Target, a cupin from Gammaproteobacteria: MSIFHPERLPDLELVGYLHRWCVIPRSRGKNQYLHHILSGDEPVFHDHPWDFRSLILSGGYTEMTPEGPVERNPGDVYDKTATDLHYIATVKPDTWTMIFTGPTIRDWGFQIDGQWIAHEAYENRPLTAITRNGYDHDSM

Starting nanobody (both chains numbered sequentially): QVQLQESGGGLVQAGGSLRLSCVASGRSIFLNRMVWFRQAPGKERKFVAAIGIKLKEYAESVKGRFTISRDNAKNTVHLQMNSLKPEDTAVYYCHSFLSGGTEQYWGKGTQVTVSS

Co-folded model of the target and the binder:
Amino acid sequence: MSIFHPERLPDLELVGYLHRWCVIPRSRGKNQYLHHILSGDEPVFHDHPWDFRSLILSGGYTEMTPEGPVERNPGDVYDKTATDLHYIATVKPDTWTMIFTGPTIRDWGFQIDGQWIAHEAYENRPLTAITRNGYDHDSM
Amino acid sequence: QVQLQESGGGLVQAGGSLRLSCVASGRSIFLNRMVWFRQAPGKERKFVAAIGIKLKEYAESVKGRFTISRDNAKNTVHLQMNSLKPEDTAVYYCHSFLSGGTEQYWGKGTQVTVSS
Repeated sequence: MSIFHPERLPDLELVGYLHRWCVIPRSRGKNQYLHHILSGDEPVFHDHPWDFRSLILSGGYTEMTPEGPVERNPGDVYDKTATDLHYIATVKPDTWTMIFTGPTIRDWGFQIDGQWIAHEAYENRPLTAITRNGYDHDSM
Repeated sequence: QVQLQESGGGLVQAGGSLRLSCVASGRSIFLNRMVWFRQAPGKERKFVAAIGIKLKEYAESVKGRFTISRDNAKNTVHLQMNSLKPEDTAVYYCHSFLSGGTEQYWGKGTQVTVSS
């Protein structure tokens, strides 16, 4: 059983990945999100349309950053600016976070092969954009 | 905006095979997590299979029988369904969301009917 049991259904449900509750009405201004994180991101750095503060309530995860992995544990609080790149890799069972966002100030996107690409403009990219050691194992 | 269109459903005898396709239009799905769900009459929608950039996941009930794949050049995801059983009868839905984002898209579904 999860340590958190919200009384209402999530406002956003991405099955197997992320459930979100908007603690206050969602807007382009400041927001407060309760997240149940079920699995990590695809292993591609991305940024956000707003600055944010994350509070890890339970579980935890490995955050990948351009400077390396960071372990995020219950009780941790960290801040990111909108342009900070990351992705969430390993997610522990029963991972819950609170996210406090600033206003929407930009579009967001992915960093691929040293180039920032807006999330709306992701055309097919060469397979050679695969990360360090590339795609060097045979199909599994 | 991403629009998803499923195809390849139909009537097949038990033990047979079908190949479903989900073609996306509007934008590339290269970075999207693509998911197949199915919904039998009177039942809740259930997970079938998912594919990210590379990793695949399957519901236990379909492991070894179904194979999910993607063709990024054609902006298409496939579900190869072998050894079909009457309990696989359902409407199959394609679902897409971008990793790191919150926008999600659903197709209208394609009917699969497996007769005994």

All structures and effects on binding here are computational calls, based on how a predicted interface was judged rather than on measurement.

## Step 1: CDR1 and CDR3

Asn32→His + Thr102→Asp came out ahead of the starting design in the prediction and became the running best. In CDR3, Asp102 kept threonine's packing on the target's Leu12 and added salt bridges to its Arg20 and Arg26. In CDR1, Asn32 had grazed the target's Tyr122, while His32 found no steady partner. The charge pairing was the likelier source of the gain, though neither substitution was tested alone.

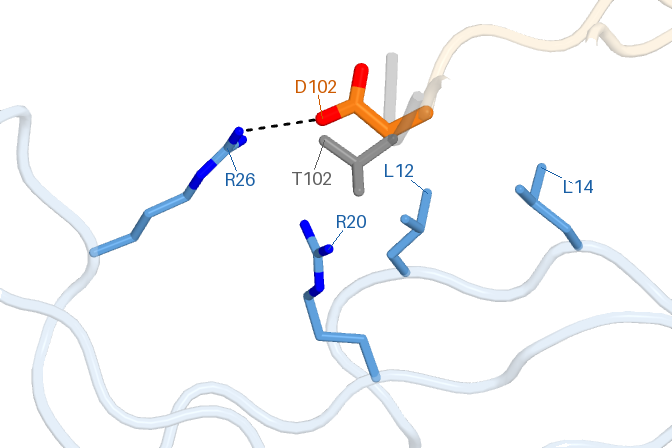
Thr102→Asp near target Leu12, Arg20 and Arg26, with the old side chain gray, the new one orange and target residues blue. In every panel, a dashed line is a polar contact in that particular model; the text goes by what most predictions agree on, which may be fewer bonds.

## Step 2: two aromatics

Arg27→Tyr + Asp102→Trp underperformed badly in silico, and no reliable binding pose emerged. Arg27 in CDR1 had formed a salt bridge with the target's Glu123, and Asp102 with its arginines. Neutral rings could preserve neither pairing, and tryptophan may also have been too bulky.

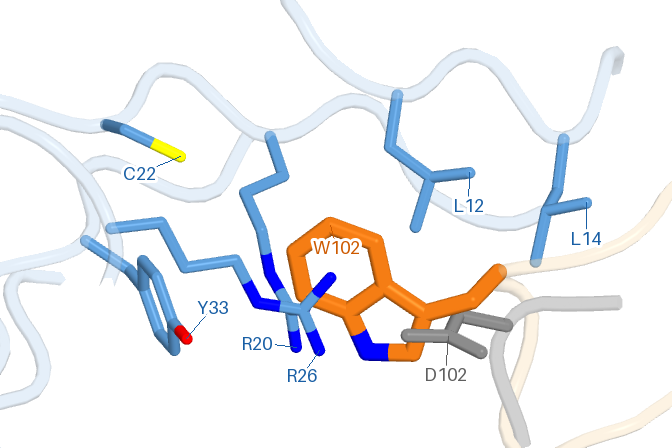
Asp102→Trp, laid onto the earlier pose, near target Leu12, Arg20 and Arg26.

## Step 3: two new charges

The predicted effect of Ile53→Lys + Ser99→Glu was strongly negative, leaving the nanobody without a trustworthy placement. Ile53 in CDR2 and Ser99 in CDR3 had both hydrogen-bonded to the target's Glu42, and Ser99 had also rested against its Tyr17 and Asp41. A glutamate there plausibly met repulsion from the acidic loop, although the lysine's share was unknown.

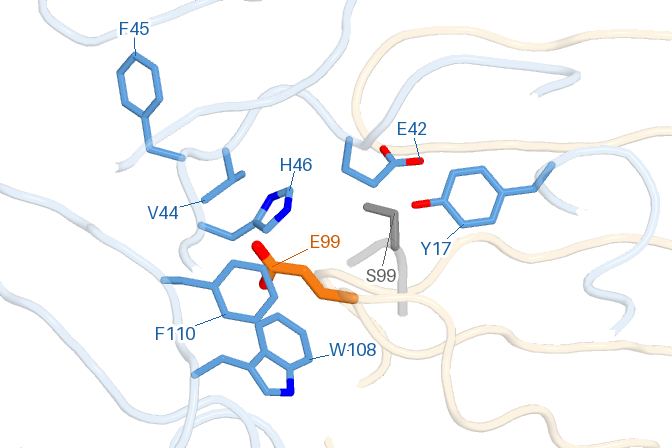
Ser99→Glu, laid onto the earlier pose, near target Tyr17, Glu42 and His46.

## Step 4: position 100

Gly100→Pro fell far behind in the prediction and yielded no dependable pose. The backbone of this CDR3 glycine had hydrogen-bonded to the target's Tyr17. Proline has no amide hydrogen and restricts backbone angles, so the loop, with the neighbors it then had, may have been unable to adjust.

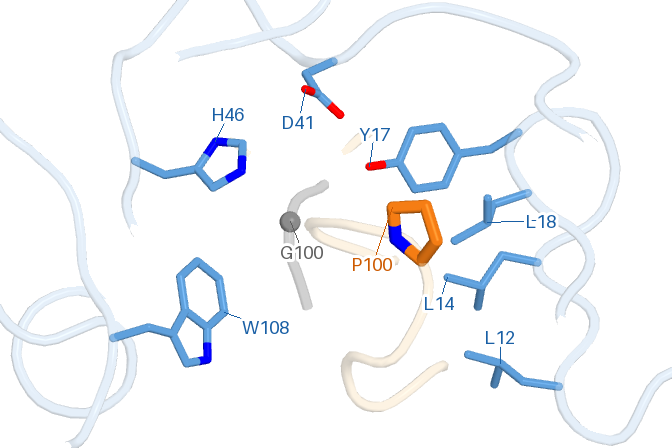
Gly100→Pro, laid onto the earlier pose, near target Tyr17, His46 and Trp108.

## Step 5: positions 52 and 98

Gly52→Leu + Leu98→Val was expected to be a much weaker binder, and its docking was unresolved. Gly52 in CDR2 had just brushed the target's Glu42, while Leu98 in CDR3 had packed against its Trp108, Phe110 and Glu123. Leucine at 52 may have crowded the interface, or the shorter valine may have fallen short of the aromatic rings.

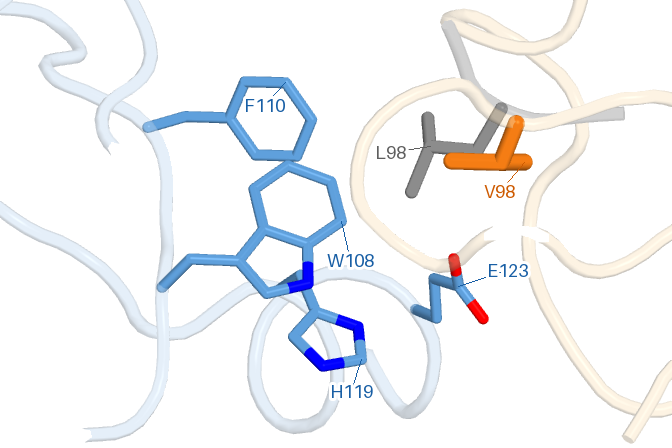
Leu98→Val, laid onto the earlier pose, near target Trp108, Phe110 and Glu123.

## Step 6: position 99

Ser99→Thr outperformed the running best in silico and replaced it. Threonine retained serine's hydrogen bond to the backbone of the target's Glu42 and its packing on Tyr17 and Asp41, and it now packed against Glu42 too. The extra methyl group probably filled a little space without sacrificing the hydroxyl.

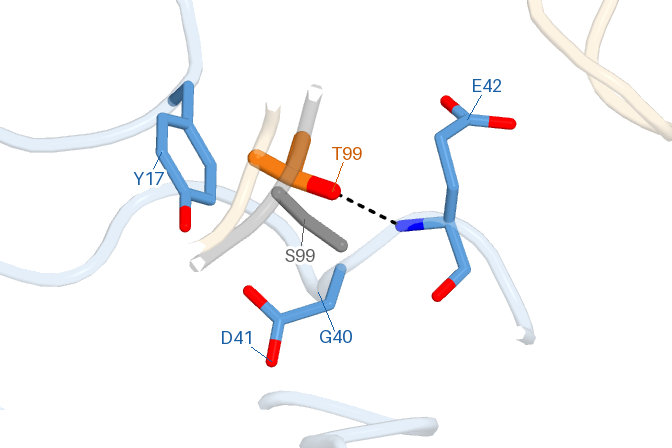
Ser99→Thr beside target Tyr17, Asp41 and Glu42.

## Step 7: positions 52 and 98 again

Gly52→Tyr + Leu98→Met was expected to hurt severely, and no credible complex was modelled. Methionine was a fairly mild replacement for a leucine resting on the target's Phe110, whereas tyrosine put a large ring where glycine had lain close to its Glu42. As in step 5, crowding at 52 was a reasonable but unisolated suspect.

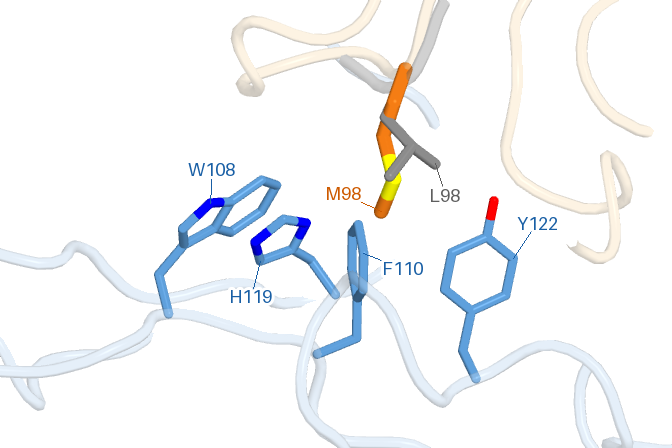
Leu98→Met, laid onto the earlier pose, near target Trp108, Phe110 and Tyr122.

## Step 8: the middle of CDR3

Gly101→Leu + Asp102→Glu came out far behind in the prediction. Glu102 kept the salt bridges to the target's Arg20 and Arg26 and packed on its Leu12. Leu101 only skimmed target Leu14 and Glu123, much as glycine had skimmed Leu14 and Trp108. The pose shifted, and the nanobody's Arg27 lost its packing on target Glu120. The larger residues may have displaced the loop, and intact salt bridges did not compensate.

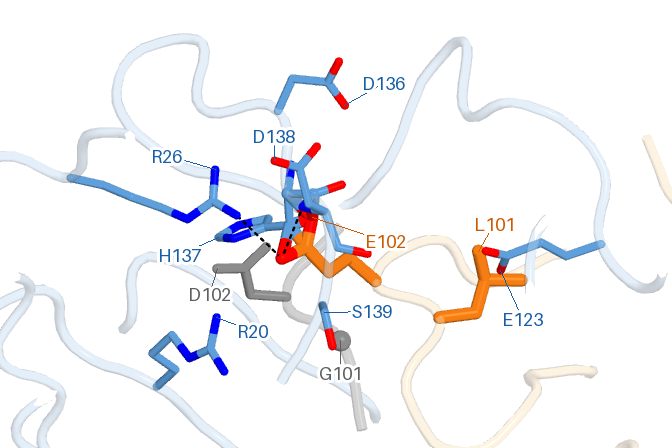
Gly101→Leu + Asp102→Glu near target Arg20, Arg26, Glu123 and Asp138.

## Step 9: positions 54 and 99

For Lys54→Val + Thr99→Ser, the predicted effect was negative. In CDR2, valine traded lysine's glancing contacts with the target's Glu42, Gly134 and Asp136 for packing on Pro43. Ser99 held the hydrogen bond to target Glu42 but no longer packed on it. Since this undid step 6, the missing methyl was the likely cost.

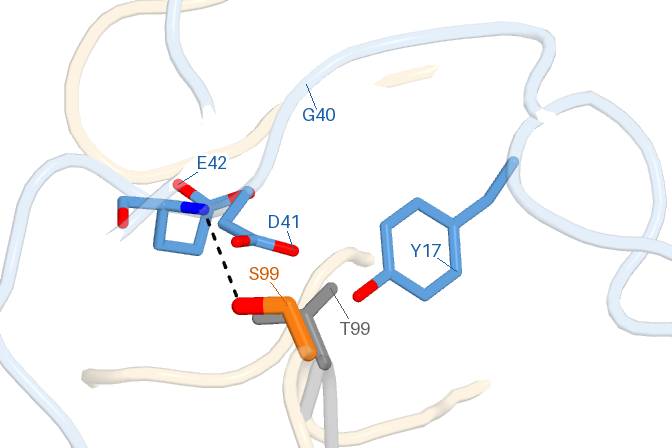
Thr99→Ser beside target Tyr17, Asp41 and Glu42.

## Step 10: the CDR2 lysines

Lys54→Val + Lys56→Thr came out about level in the prediction, so the running best stood. Val54 again packed on the target's Pro43, and neither residue at 56 made a lasting contact. Both lysines seemed dispensable, which supported blaming the serine in step 9.

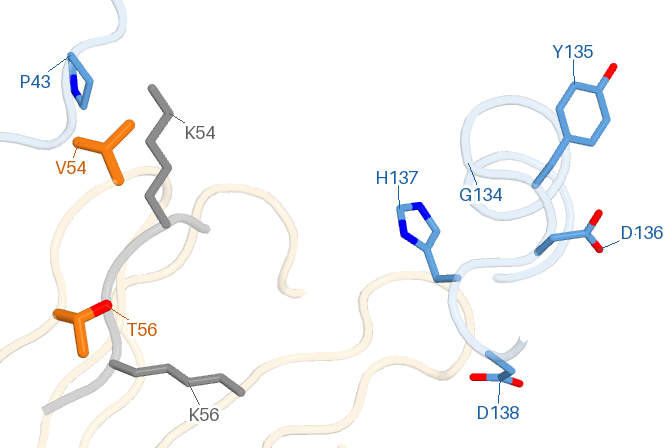
Lys54→Val + Lys56→Thr near target Pro43, Gly134 and Asp136.

## Step 11: positions 101 and 103

Gly101→Glu + Glu103→Asp underperformed by a wide margin in silico, with no convincing pose. The nanobody's Glu103 had made no steady target contact, while Gly101 had lain lightly against the target's Leu14 and Trp108. A long, charged side chain may have suited those nonpolar neighbors poorly.

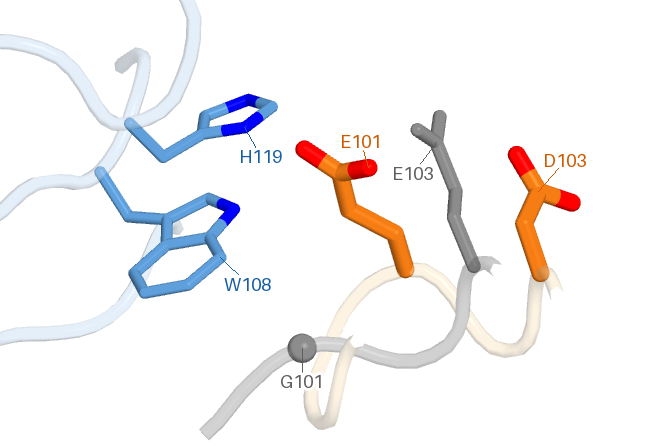
Gly101→Glu + Glu103→Asp, laid onto the earlier pose, near target Trp108 and His119.

## Step 12: positions 30 and 98

Phe30→Tyr + Leu98→Ile had an essentially neutral predicted effect and was not kept. Ile98 stayed on the target's Phe110 and also reached Tyr122. In CDR1, Phe30 had packed on target Ile130, whereas Tyr30 only grazed Tyr122. The pose moved, and Asp102 lost its salt bridge to target Arg20. Gains and losses may have cancelled. The tolerance of isoleucine at 98 added to the suspicion of position 52 in steps 5 and 7.

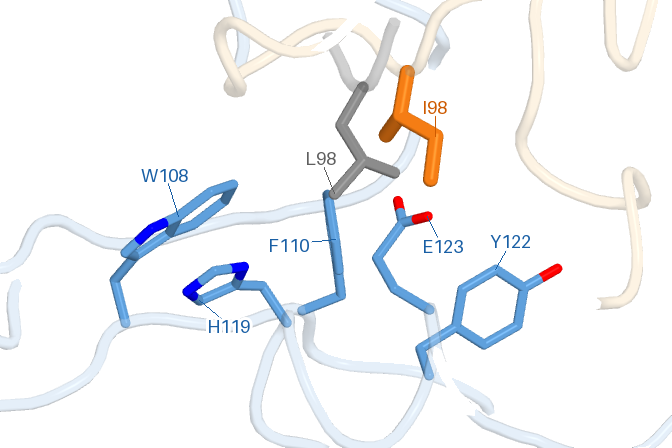
Leu98→Ile near target Trp108, Phe110 and Tyr122.

## Step 13: positions 31 and 99

Leu31→Met + Thr99→Tyr was expected to bind far more weakly. Met31 in CDR1 kept leucine's contacts with the target's Val44, Phe110 and Tyr122 and added Ile112. Tyr99 retained threonine's packing but lost the hydrogen bond to the backbone of target Glu42. The pose shifted, and the nanobody's Arg33 lost hydrogen bonds to target Ser39 and Gly40. The ring probably pushed the nanobody off this loop.

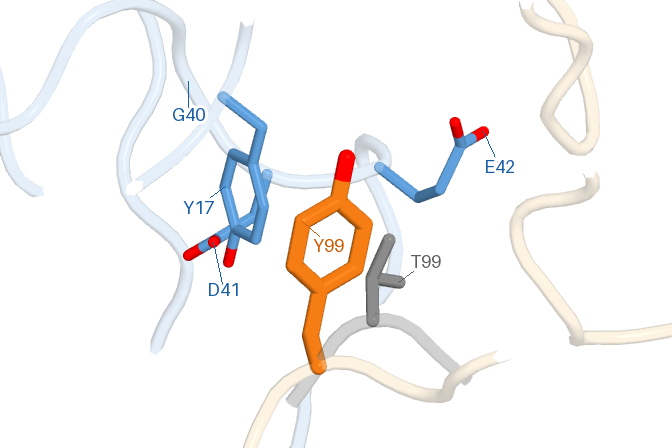
Thr99→Tyr beside target Tyr17, Gly40, Asp41 and Glu42.

## Step 14: positions 30, 100 and 101

Phe30→Arg + Gly100→Pro + Gly101→Ser came out ahead in the prediction and became the running best. Pro100 gave up glycine's hydrogen bond to the target's Tyr17 but packed against its His46, Trp108, Phe110 and Met140, a largely aromatic surface suited to a proline ring. Ser101 packed on target Trp108 and hydrogen-bonded to the backbone of Ser139. Position 30 moved from target Ile130 to Tyr122.

The same proline had fared very poorly in step 4. Ser101 may have helped the loop accommodate it, but Arg30 and Thr99 also distinguished the two designs, so no single substitution could take the credit.

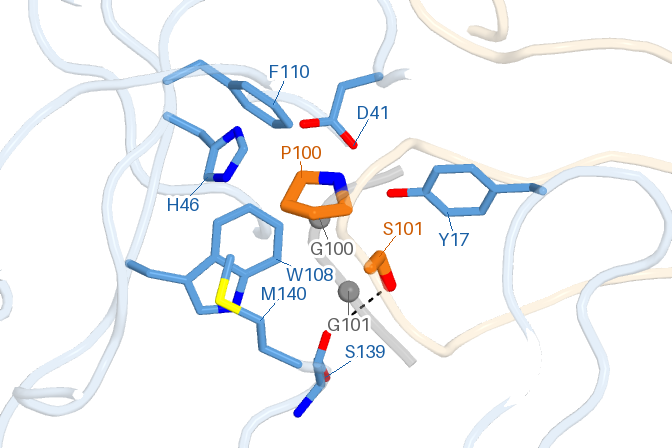
Gly100→Pro + Gly101→Ser near target His46, Trp108, Phe110, Ser139 and Met140.

## Step 15: positions 97 and 102

Phe97→Leu + Asp102→Ile was expected to help, and both substitutions were carried forward. Leu97 in CDR3 preserved phenylalanine's packing on the target's Leu14 and Tyr17. Ile102 kept aspartate's packing on target Leu12, Ser139 and Met140 and its backbone hydrogen bond with Ser139. The salt bridges to Arg20 and Arg26 disappeared, but so did a close approach to the target's like-charged Asp138. Relieving that repulsion and placing a nonpolar group against Leu12 and Met140 may have outweighed the loss, though Leu97 could also have contributed.

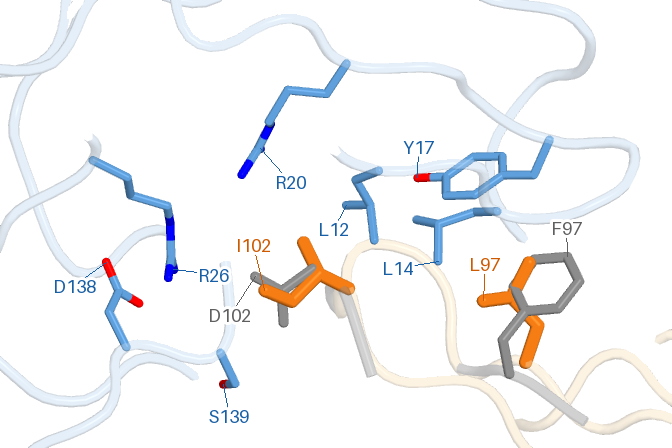
Phe97→Leu + Asp102→Ile near target Leu12, Leu14, Tyr17, Arg20, Arg26 and Asp138.

## Step 16: positions 52 and 100

Gly52→Ile + Pro100→Asp underperformed heavily in silico and could not be placed with confidence. Aspartate put a charge where proline had packed on the target's His46, Trp108, Phe110 and Met140, while isoleucine again added bulk beside its Glu42. Either could have explained the result.

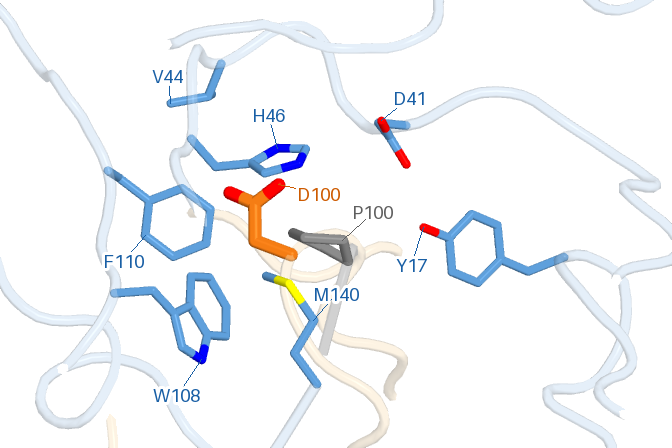
Pro100→Asp, laid onto the earlier pose, near target His46, Trp108, Phe110 and Met140.

## What the predictions favor

The best design overall came from step 15. It carried Phe30→Arg + Asn32→His + Phe97→Leu + Ser99→Thr + Gly100→Pro + Gly101→Ser + Thr102→Ile and was expected to be a much stronger binder than the start, with a confidently modelled interface.

Final nanobody: QVQLQESGGGLVQAGGSLRLSCVASGRSIRLHRMVWFRQAPGKERKFVAAIGIKLKEYAESVKGRFTISRDNAKNTVHLQMNSLKPEDTAVYYCHSLLTPSIEQYWGKGTQVTVSS

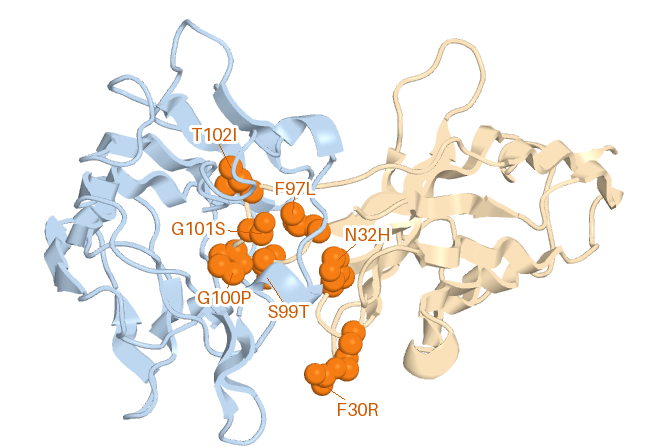
The final complex, with the target pale blue, the nanobody pale orange and side chains differing from the start as orange spheres.

CDR3 carried much of the interface. The predictions favored nonpolar side chains at 97, against the target's Leu14 and Tyr17, and at 98, against Phe110 and Tyr122. Position 99 did best with threonine, a compact hydrogen-bonding residue beside target Asp41 and Glu42, and this was the only gain traced to one substitution. Proline at 100 suited the patch around target Trp108, but only in a design that also had Arg30, Thr99 and Ser101. At 102, isoleucine against target Leu12 and Met140, introduced with Leu97, was preferred to keeping the salt bridges.

In CDR1, Arg27, Arg30 and His32 hydrogen-bonded to the target's Glu120–Glu123 stretch, and Leu31 packed on its Phe110, Ile112 and Tyr122. Arg33 and the backbone of Ile53 held target Glu42, while framework Phe37 and Trp106 covered target Val15.

The predictions disfavored designs with bulk at 52, glutamate or tyrosine at 99, aspartate at 100, long side chains at 101, or aromatics at 27 and 102. Each was tested alongside another substitution, so these remained cautions rather than isolated effects.